How does an antibody grip a surface where oily leucine and methionine side chains lie among acids and amides that are content in water? That is the problem posed by this site on a bacterial ABM domain-containing protein. Every structure and binding outcome here is a computer prediction, and none has been measured.

Target: MDNTGKRKSLYKGQPGVVLKMQAKEGKGDELFEVATDLHYNGDVDGPVDWVLCRTKNNPDVLWAFEFYKDDASFERHYSNPAMDEGHQRILDLLGEMPMRADVEIVSSDKTDR

Starting antibody Fv: VH: EVQLVESGGGLVQPGGSLRLSCAASGFTFSKYPMSWVRQAPGKGLEWVSVIRKDGSTEYADSVKGRFTISRHNSKNTLYLQMNSLRAEDTAVYYCARENFSSAVWGQGTTVTVSS VL: DIVMTQSPSFLSASVGDRVTITCRASQGINFYLAWYQQKPGKAPKLLIYAVNFPKSGVPSRFSGSGSGTEFTLTISSLQPEDFATYYCQQRDLKSPRTFGQGTKLEIK

Numbering runs sequentially along each chain. Antibody residues are marked heavy-chain or light-chain, and all others belong to the target. Each design is compared with the parent sequence, the best so far.

Problem: Heavy-chain Ser102 rests against Ser79, light-chain Tyr49 hydrogen-bonds to Arg100, and light-chain Ser56 grazes Glu75. What happens on mutating heavy-chain serine 102 to arginine, light-chain tyrosine 49 to threonine and light-chain serine 56 to tyrosine?

Solution: Computed binding goes down sharply, and no reliable binding pose emerges. The larger residues may crowd the interface, or threonine may fall short of Arg100.

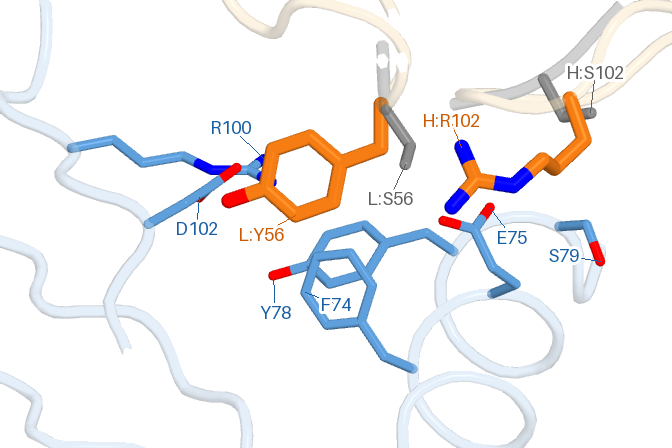
Heavy-chain serine 102 to arginine and light-chain serine 56 to tyrosine, overlaid on the parent pose near Glu75, Ser79 and Arg100, with old side chains gray, new ones orange and target residues blue. Each close-up shows one of several predicted models, with close polar atoms joined by dashes; the text follows the consensus of the predictions, so the two can differ.

Problem: Heavy-chain Asn99, in CDR-H3, touches Ser79 and Pro81 and hydrogen-bonds to Asp84 and the Ser79 backbone. What about heavy-chain asparagine 99 to threonine?

Solution: The mutation is computed to be favorable and is kept. Threonine retains only the Pro81 contact, so contacts do not explain the gain. Its branched side chain may steady the loop.

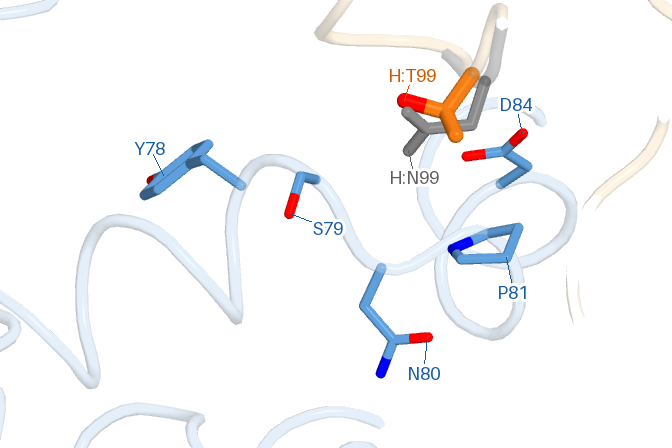
Heavy-chain asparagine 99 to threonine, near Ser79, Pro81 and Asp84.

Problem: Neither heavy-chain Glu98 nor light-chain Arg91 steadily touches the target. What if both become methionine?

Solution: Computed binding goes down. Neither methionine finds a lasting contact, so the cause may lie in how the antibody's loops support each other.

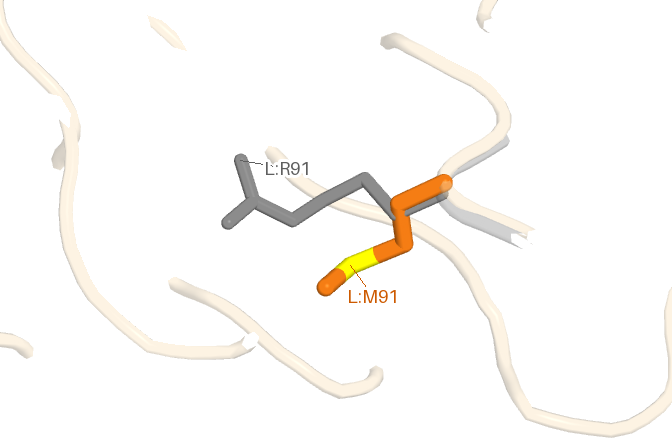
Light-chain arginine 91 to methionine, with no target residue close enough to show.

Problem: Heavy-chain Ser101 touches Tyr78 and hydrogen-bonds to its backbone, while light-chain Leu93 lies against Asp84 and Gln88. How do heavy-chain serine 101 to alanine and light-chain leucine 93 to serine fare?

Solution: Computed binding is about level, and the parent sequence stays. Alanine touches Tyr78 without the hydrogen bond, and serine only brushes Gln88. Light-chain Phe31 gains contact with Leu91, perhaps compensating.

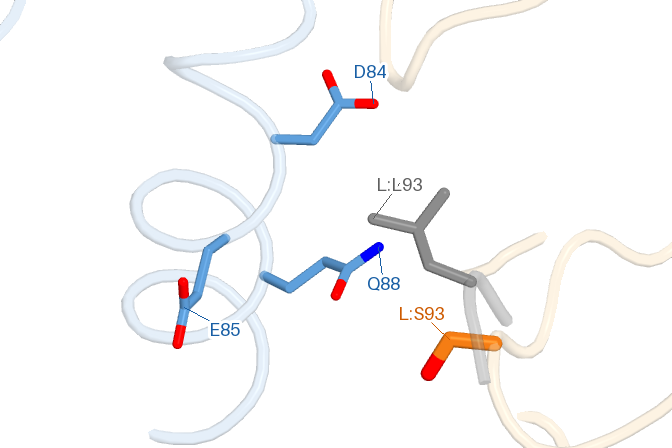
Light-chain leucine 93 to serine, near Asp84, Glu85 and Gln88.

Problem: Light-chain Tyr32 touches Gln88 and Leu91 and hydrogen-bonds to Asp92 and the Gln88 backbone. Heavy-chain Ser102 meets Ser79, and light-chain Arg91 has no steady target partner. What follows from light-chain tyrosine 32 to lysine, heavy-chain serine 102 to aspartate and light-chain arginine 91 to methionine?

Solution: Computed binding goes up greatly, and all three are carried forward. Lysine lies along Gln88 and Leu91 and forms a salt bridge with Asp92, while aspartate still meets Ser79. The backbones of light-chain Met91 and Leu93 now hydrogen-bond to Gln88, and light-chain Ala50 reaches Leu91. Lysine plausibly suits this spot, offering hydrocarbon to a leucine and positive charge to an acid, but its share is not isolated.

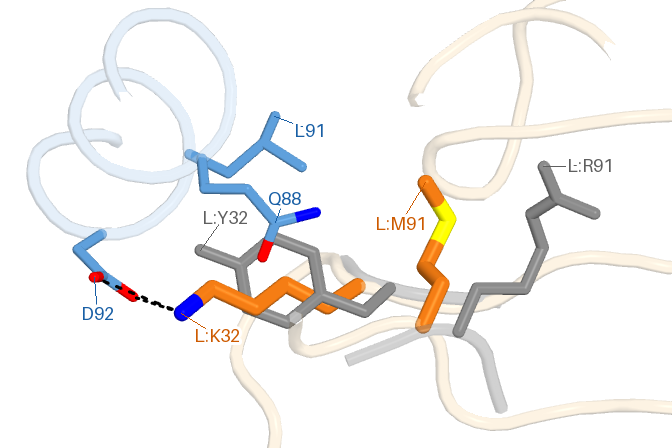
Light-chain tyrosine 32 to lysine and arginine 91 to methionine, near Gln88, Leu91 and Asp92.

Problem: Heavy-chain Phe100 touches Asp84, His87 and Leu91, and its backbone hydrogen-bonds to Asp84. Light-chain Ala50 also touches Leu91. What about heavy-chain phenylalanine 100 to aspartate with light-chain alanine 50 to arginine?

Solution: The pair is computed to be strongly unfavorable, leaving the pose uncertain. Burying charges against Leu91 is probably costly, and Asp84 may repel the new aspartate.

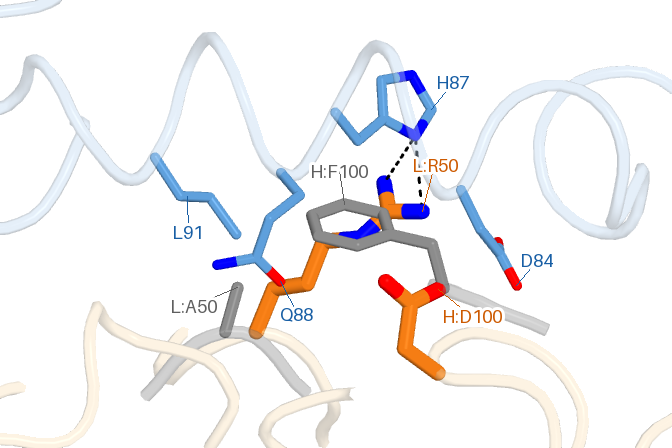
Heavy-chain phenylalanine 100 to aspartate and light-chain alanine 50 to arginine, near Asp84, His87 and Leu91.

Problem: Light-chain Ser95, in CDR-L3, makes no lasting target contact. What does light-chain serine 95 to tyrosine do?

Solution: Computed binding goes down steeply. Tyrosine finds no steady contact either, while light-chain Lys32 loses Leu91 and light-chain Leu93 loses Asp84. The bulky ring may displace neighboring residues.

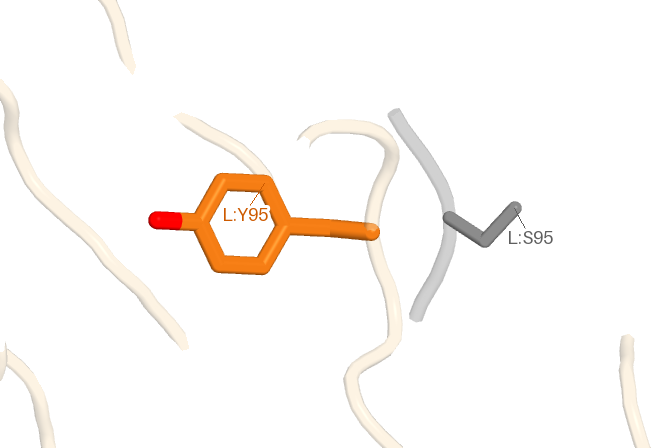
Light-chain serine 95 to tyrosine, with no target residue in range.

Problem: Heavy-chain Glu98 still lacks a steady target contact. Light-chain Leu93 touches Asp84, Glu85 and Gln88, its backbone hydrogen-bonding to the last. What comes of heavy-chain glutamate 98 to methionine with light-chain leucine 93 to serine?

Solution: Computed binding goes up, and both join the parent sequence. Methionine makes no steady contact and serine skims Gln88. Heavy-chain Thr99 and Ser101, however, gain hydrogen bonds to the Ser79 backbone as some packing against Pro81 and Asp84 is lost, suggesting that CDR-H3 resettles. Each mutation appears earlier in a pair that brings no gain, so context seems to matter.

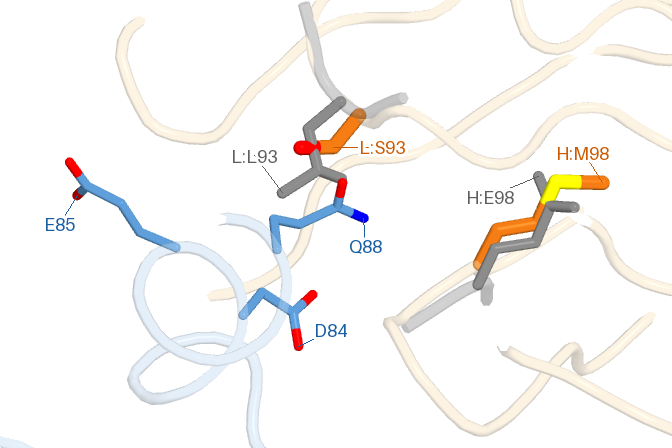
Light-chain leucine 93 to serine and heavy-chain glutamate 98 to methionine, with Asp84, Glu85 and Gln88.

Problem: Light-chain Lys32 engages Gln88, Leu91 and Asp92, light-chain Asn52 touches Met97 and hydrogen-bonds to the Pro98 backbone, and light-chain Ser93 skims Gln88. What about the light-chain mutations lysine 32 to serine, asparagine 52 to glutamine and serine 93 to aspartate?

Solution: This design is computed to be very unfavorable. Serine hydrogen-bonds to Gln88 but loses Leu91 and the salt bridge, a likely cost. Glutamine keeps asparagine's contacts and adds packing against Pro98, while aspartate finds no steady partner.

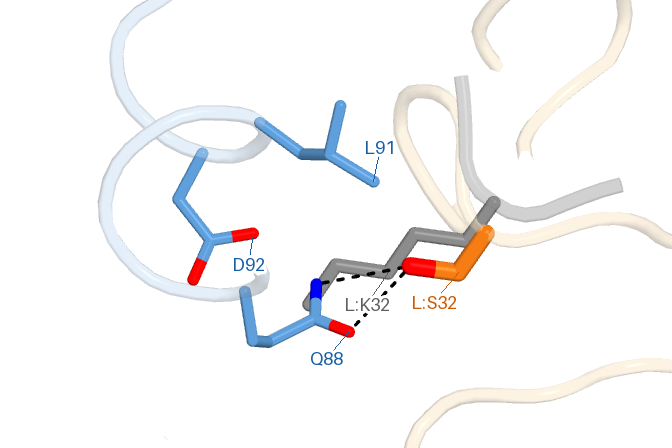
Light-chain lysine 32 to serine, near Gln88, Leu91 and Asp92.

Problem: Heavy-chain Tyr32, in CDR-H1, leans on Pro81. How does heavy-chain tyrosine 32 to serine fare?

Solution: Computed binding goes down markedly. Serine still touches Pro81, but heavy-chain Thr99 and Ser101 lose their hydrogen bonds to Ser79, although heavy-chain Arg97 gains one. Tyrosine may help position CDR-H3.

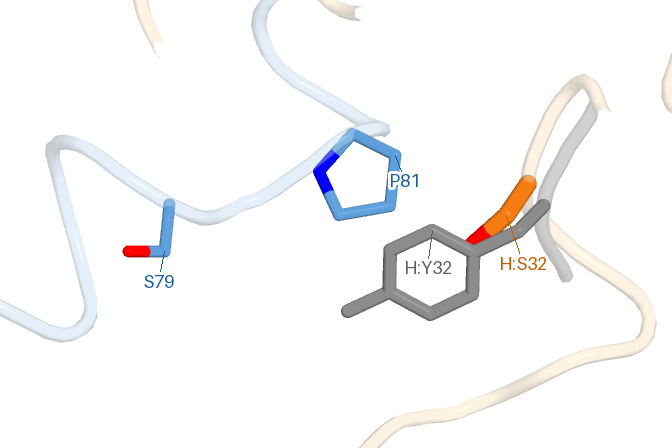
Heavy-chain tyrosine 32 to serine, near Ser79 and Pro81.

Problem: Heavy-chain Lys31 grazes Pro81, and light-chain Asp92 grazes Gln88. What if we mutate heavy-chain lysine 31 to arginine and light-chain aspartate 92 to tyrosine?

Solution: Together they are computed to be highly unfavorable. Both new residues remain peripheral, yet the CDR-H3 hydrogen bonds to Ser79 vanish, as does one from light-chain Asn30 to Lys24. The effect appears indirect.

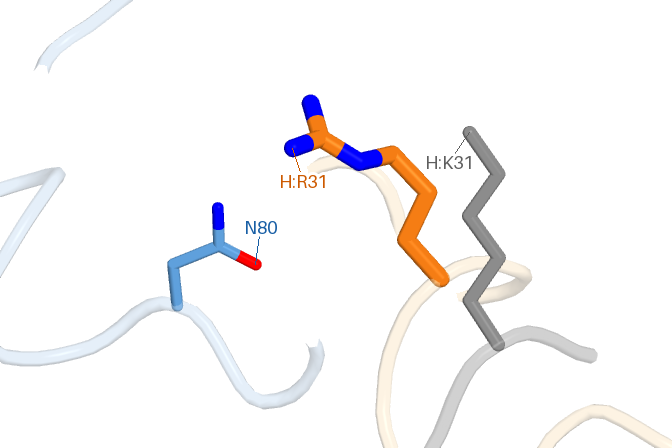
Heavy-chain lysine 31 to arginine, near Asn80.

Problem: Light-chain Met91 hydrogen-bonds to Gln88 through its backbone. What does light-chain methionine 91 to leucine do?

Solution: Computed binding goes down. That bond survives, but CDR-H3 trades its Ser79 hydrogen bonds for packing against Pro81 and Asp84. Branched leucine may fit among the loops less well than flexible methionine.

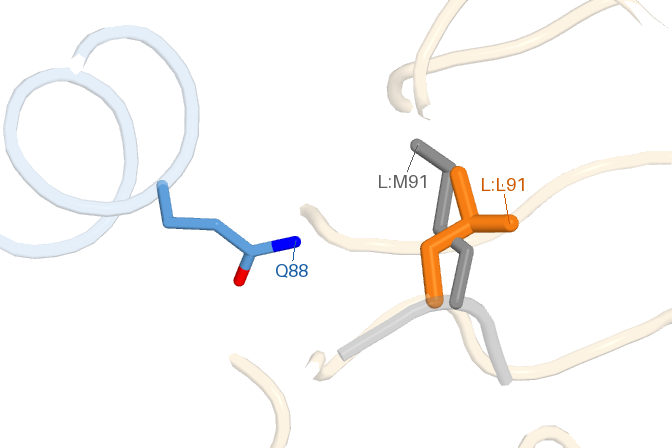
Light-chain methionine 91 to leucine, near Gln88.

Problem: Heavy-chain Phe100 now nestles against Tyr78, His87 and Leu91, while light-chain Pro54 brushes Arg100 and light-chain Asp92 brushes Gln88. What follows from heavy-chain phenylalanine 100 to serine, light-chain proline 54 to aspartate and light-chain aspartate 92 to tyrosine?

Solution: The combination is computed to be severely unfavorable, with no dependable pose. Losing the ring's nonpolar packing is a plausible cause, though the other mutations may contribute.

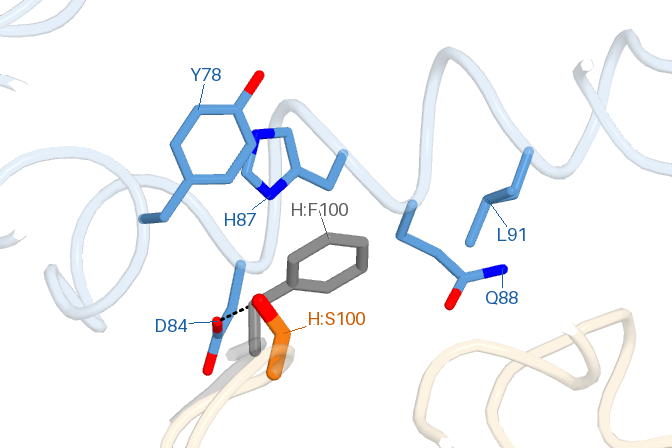
Heavy-chain phenylalanine 100 to serine, near Tyr78, His87 and Leu91.

Problem: Light-chain Asn30 hydrogen-bonds to the target's Lys24 and Asp92, and the light-chain Met91 backbone to Gln88. What about light-chain asparagine 30 to tryptophan with light-chain methionine 91 to serine?

Solution: Computed binding goes far down, and the antibody cannot be placed reliably. Tryptophan probably cannot reproduce the amide's bridging role, and serine may leave a gap among the loops.

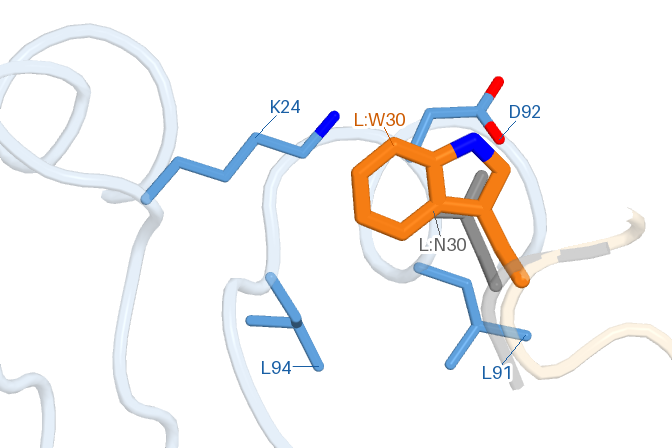
Light-chain asparagine 30 to tryptophan, near the target's Lys24, Leu91 and Asp92.

Problem: Heavy-chain Tyr32 touches Pro81, light-chain Ala50 touches Leu91, and light-chain Ser56 skims Glu75. How do heavy-chain tyrosine 32 to tryptophan, light-chain alanine 50 to glycine and light-chain serine 56 to glycine fare?

Solution: They are computed to be strongly unfavorable. The Pro81 contact and the faint Glu75 contact persist, but light-chain Gly50 loses Leu91 and heavy-chain Thr99 leaves Ser79. The larger ring may shift CDR-H3, and the glycines may loosen CDR-L2.

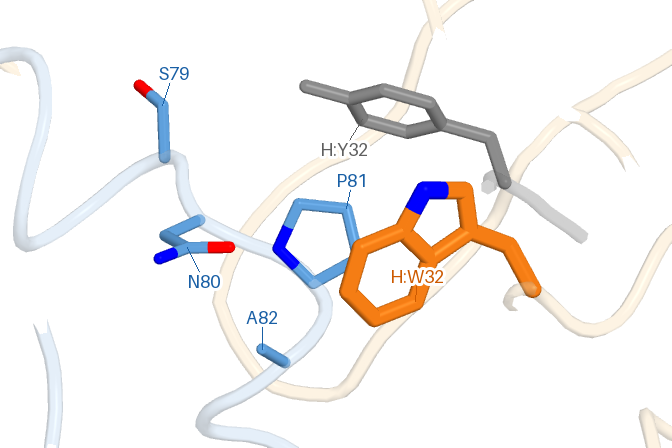
Heavy-chain tyrosine 32 to tryptophan, near Ser79, Asn80 and Pro81.

Problem: Heavy-chain Phe100 contacts Tyr78, His87 and Leu91, while light-chain Tyr49, in the framework, now only grazes Tyr78 and Arg100. What comes of heavy-chain phenylalanine 100 to leucine with light-chain tyrosine 49 to tryptophan?

Solution: Computed binding goes down. Leucine keeps the backbone hydrogen bond to Asp84 and touches His87, Gln88 and Leu91, while tryptophan takes over Tyr78. CDR-H3 loses its Ser79 hydrogen bonds. Leucine may only partly replace the ring, though the two mutations are not separated.

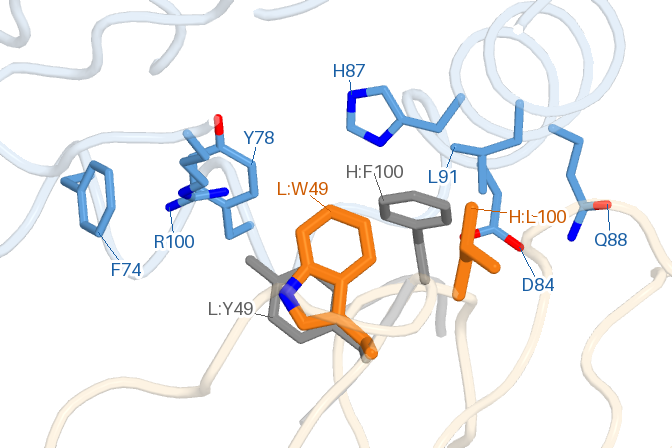
Heavy-chain phenylalanine 100 to leucine and light-chain tyrosine 49 to tryptophan, near Tyr78, His87, Leu91 and Arg100.

The best design overall is the eighth, with computed binding far above the start and a confidently predicted interface. It carries heavy-chain Met98, Thr99 and Asp102, and light-chain Lys32, Met91 and Ser93.

Final antibody Fv: VH: EVQLVESGGGLVQPGGSLRLSCAASGFTFSKYPMSWVRQAPGKGLEWVSVIRKDGSTEYADSVKGRFTISRHNSKNTLYLQMNSLRAEDTAVYYCARMTFSDAVWGQGTTVTVSS VL: DIVMTQSPSFLSASVGDRVTITCRASQGINFKLAWYQQKPGKAPKLLIYAVNFPKSGVPSRFSGSGSGTEFTLTISSLQPEDFATYYCQQMDSKSPRTFGQGTKLEIK

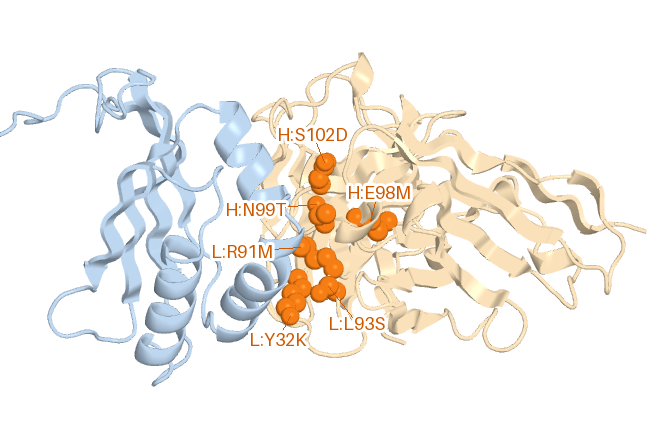
The final complex, with the target pale blue, the antibody pale orange and mutated side chains as orange spheres.

What, then, does this target want? The predictions favor phenylalanine at heavy-chain 100 against Tyr78, His87 and Leu91, flanked by small hydroxyl-bearing residues that hydrogen-bond to the backbone around Ser79, with heavy-chain Tyr32 on Pro81. Around the target's Asp92, they favor the long, positive light-chain Lys32 and the small amide of light-chain Asn30. Methionine is preferred to leucine at light-chain 91, even though the contact there is through the backbone.

In the modelled interface, nonpolar light-chain Phe31, Val51 and Phe53 cover the region around Met97 and Pro98, and light-chain Lys55 pairs with Glu75, although no design varies them.

The predictions argue against small polar or charged residues at heavy-chain 100, serine at position 32 of either chain, and bulk at light-chain 30 or 95. Several of these warnings rest on combined mutations, but light-chain 95 alone shows that a residue with no steady target contact can greatly change computed binding.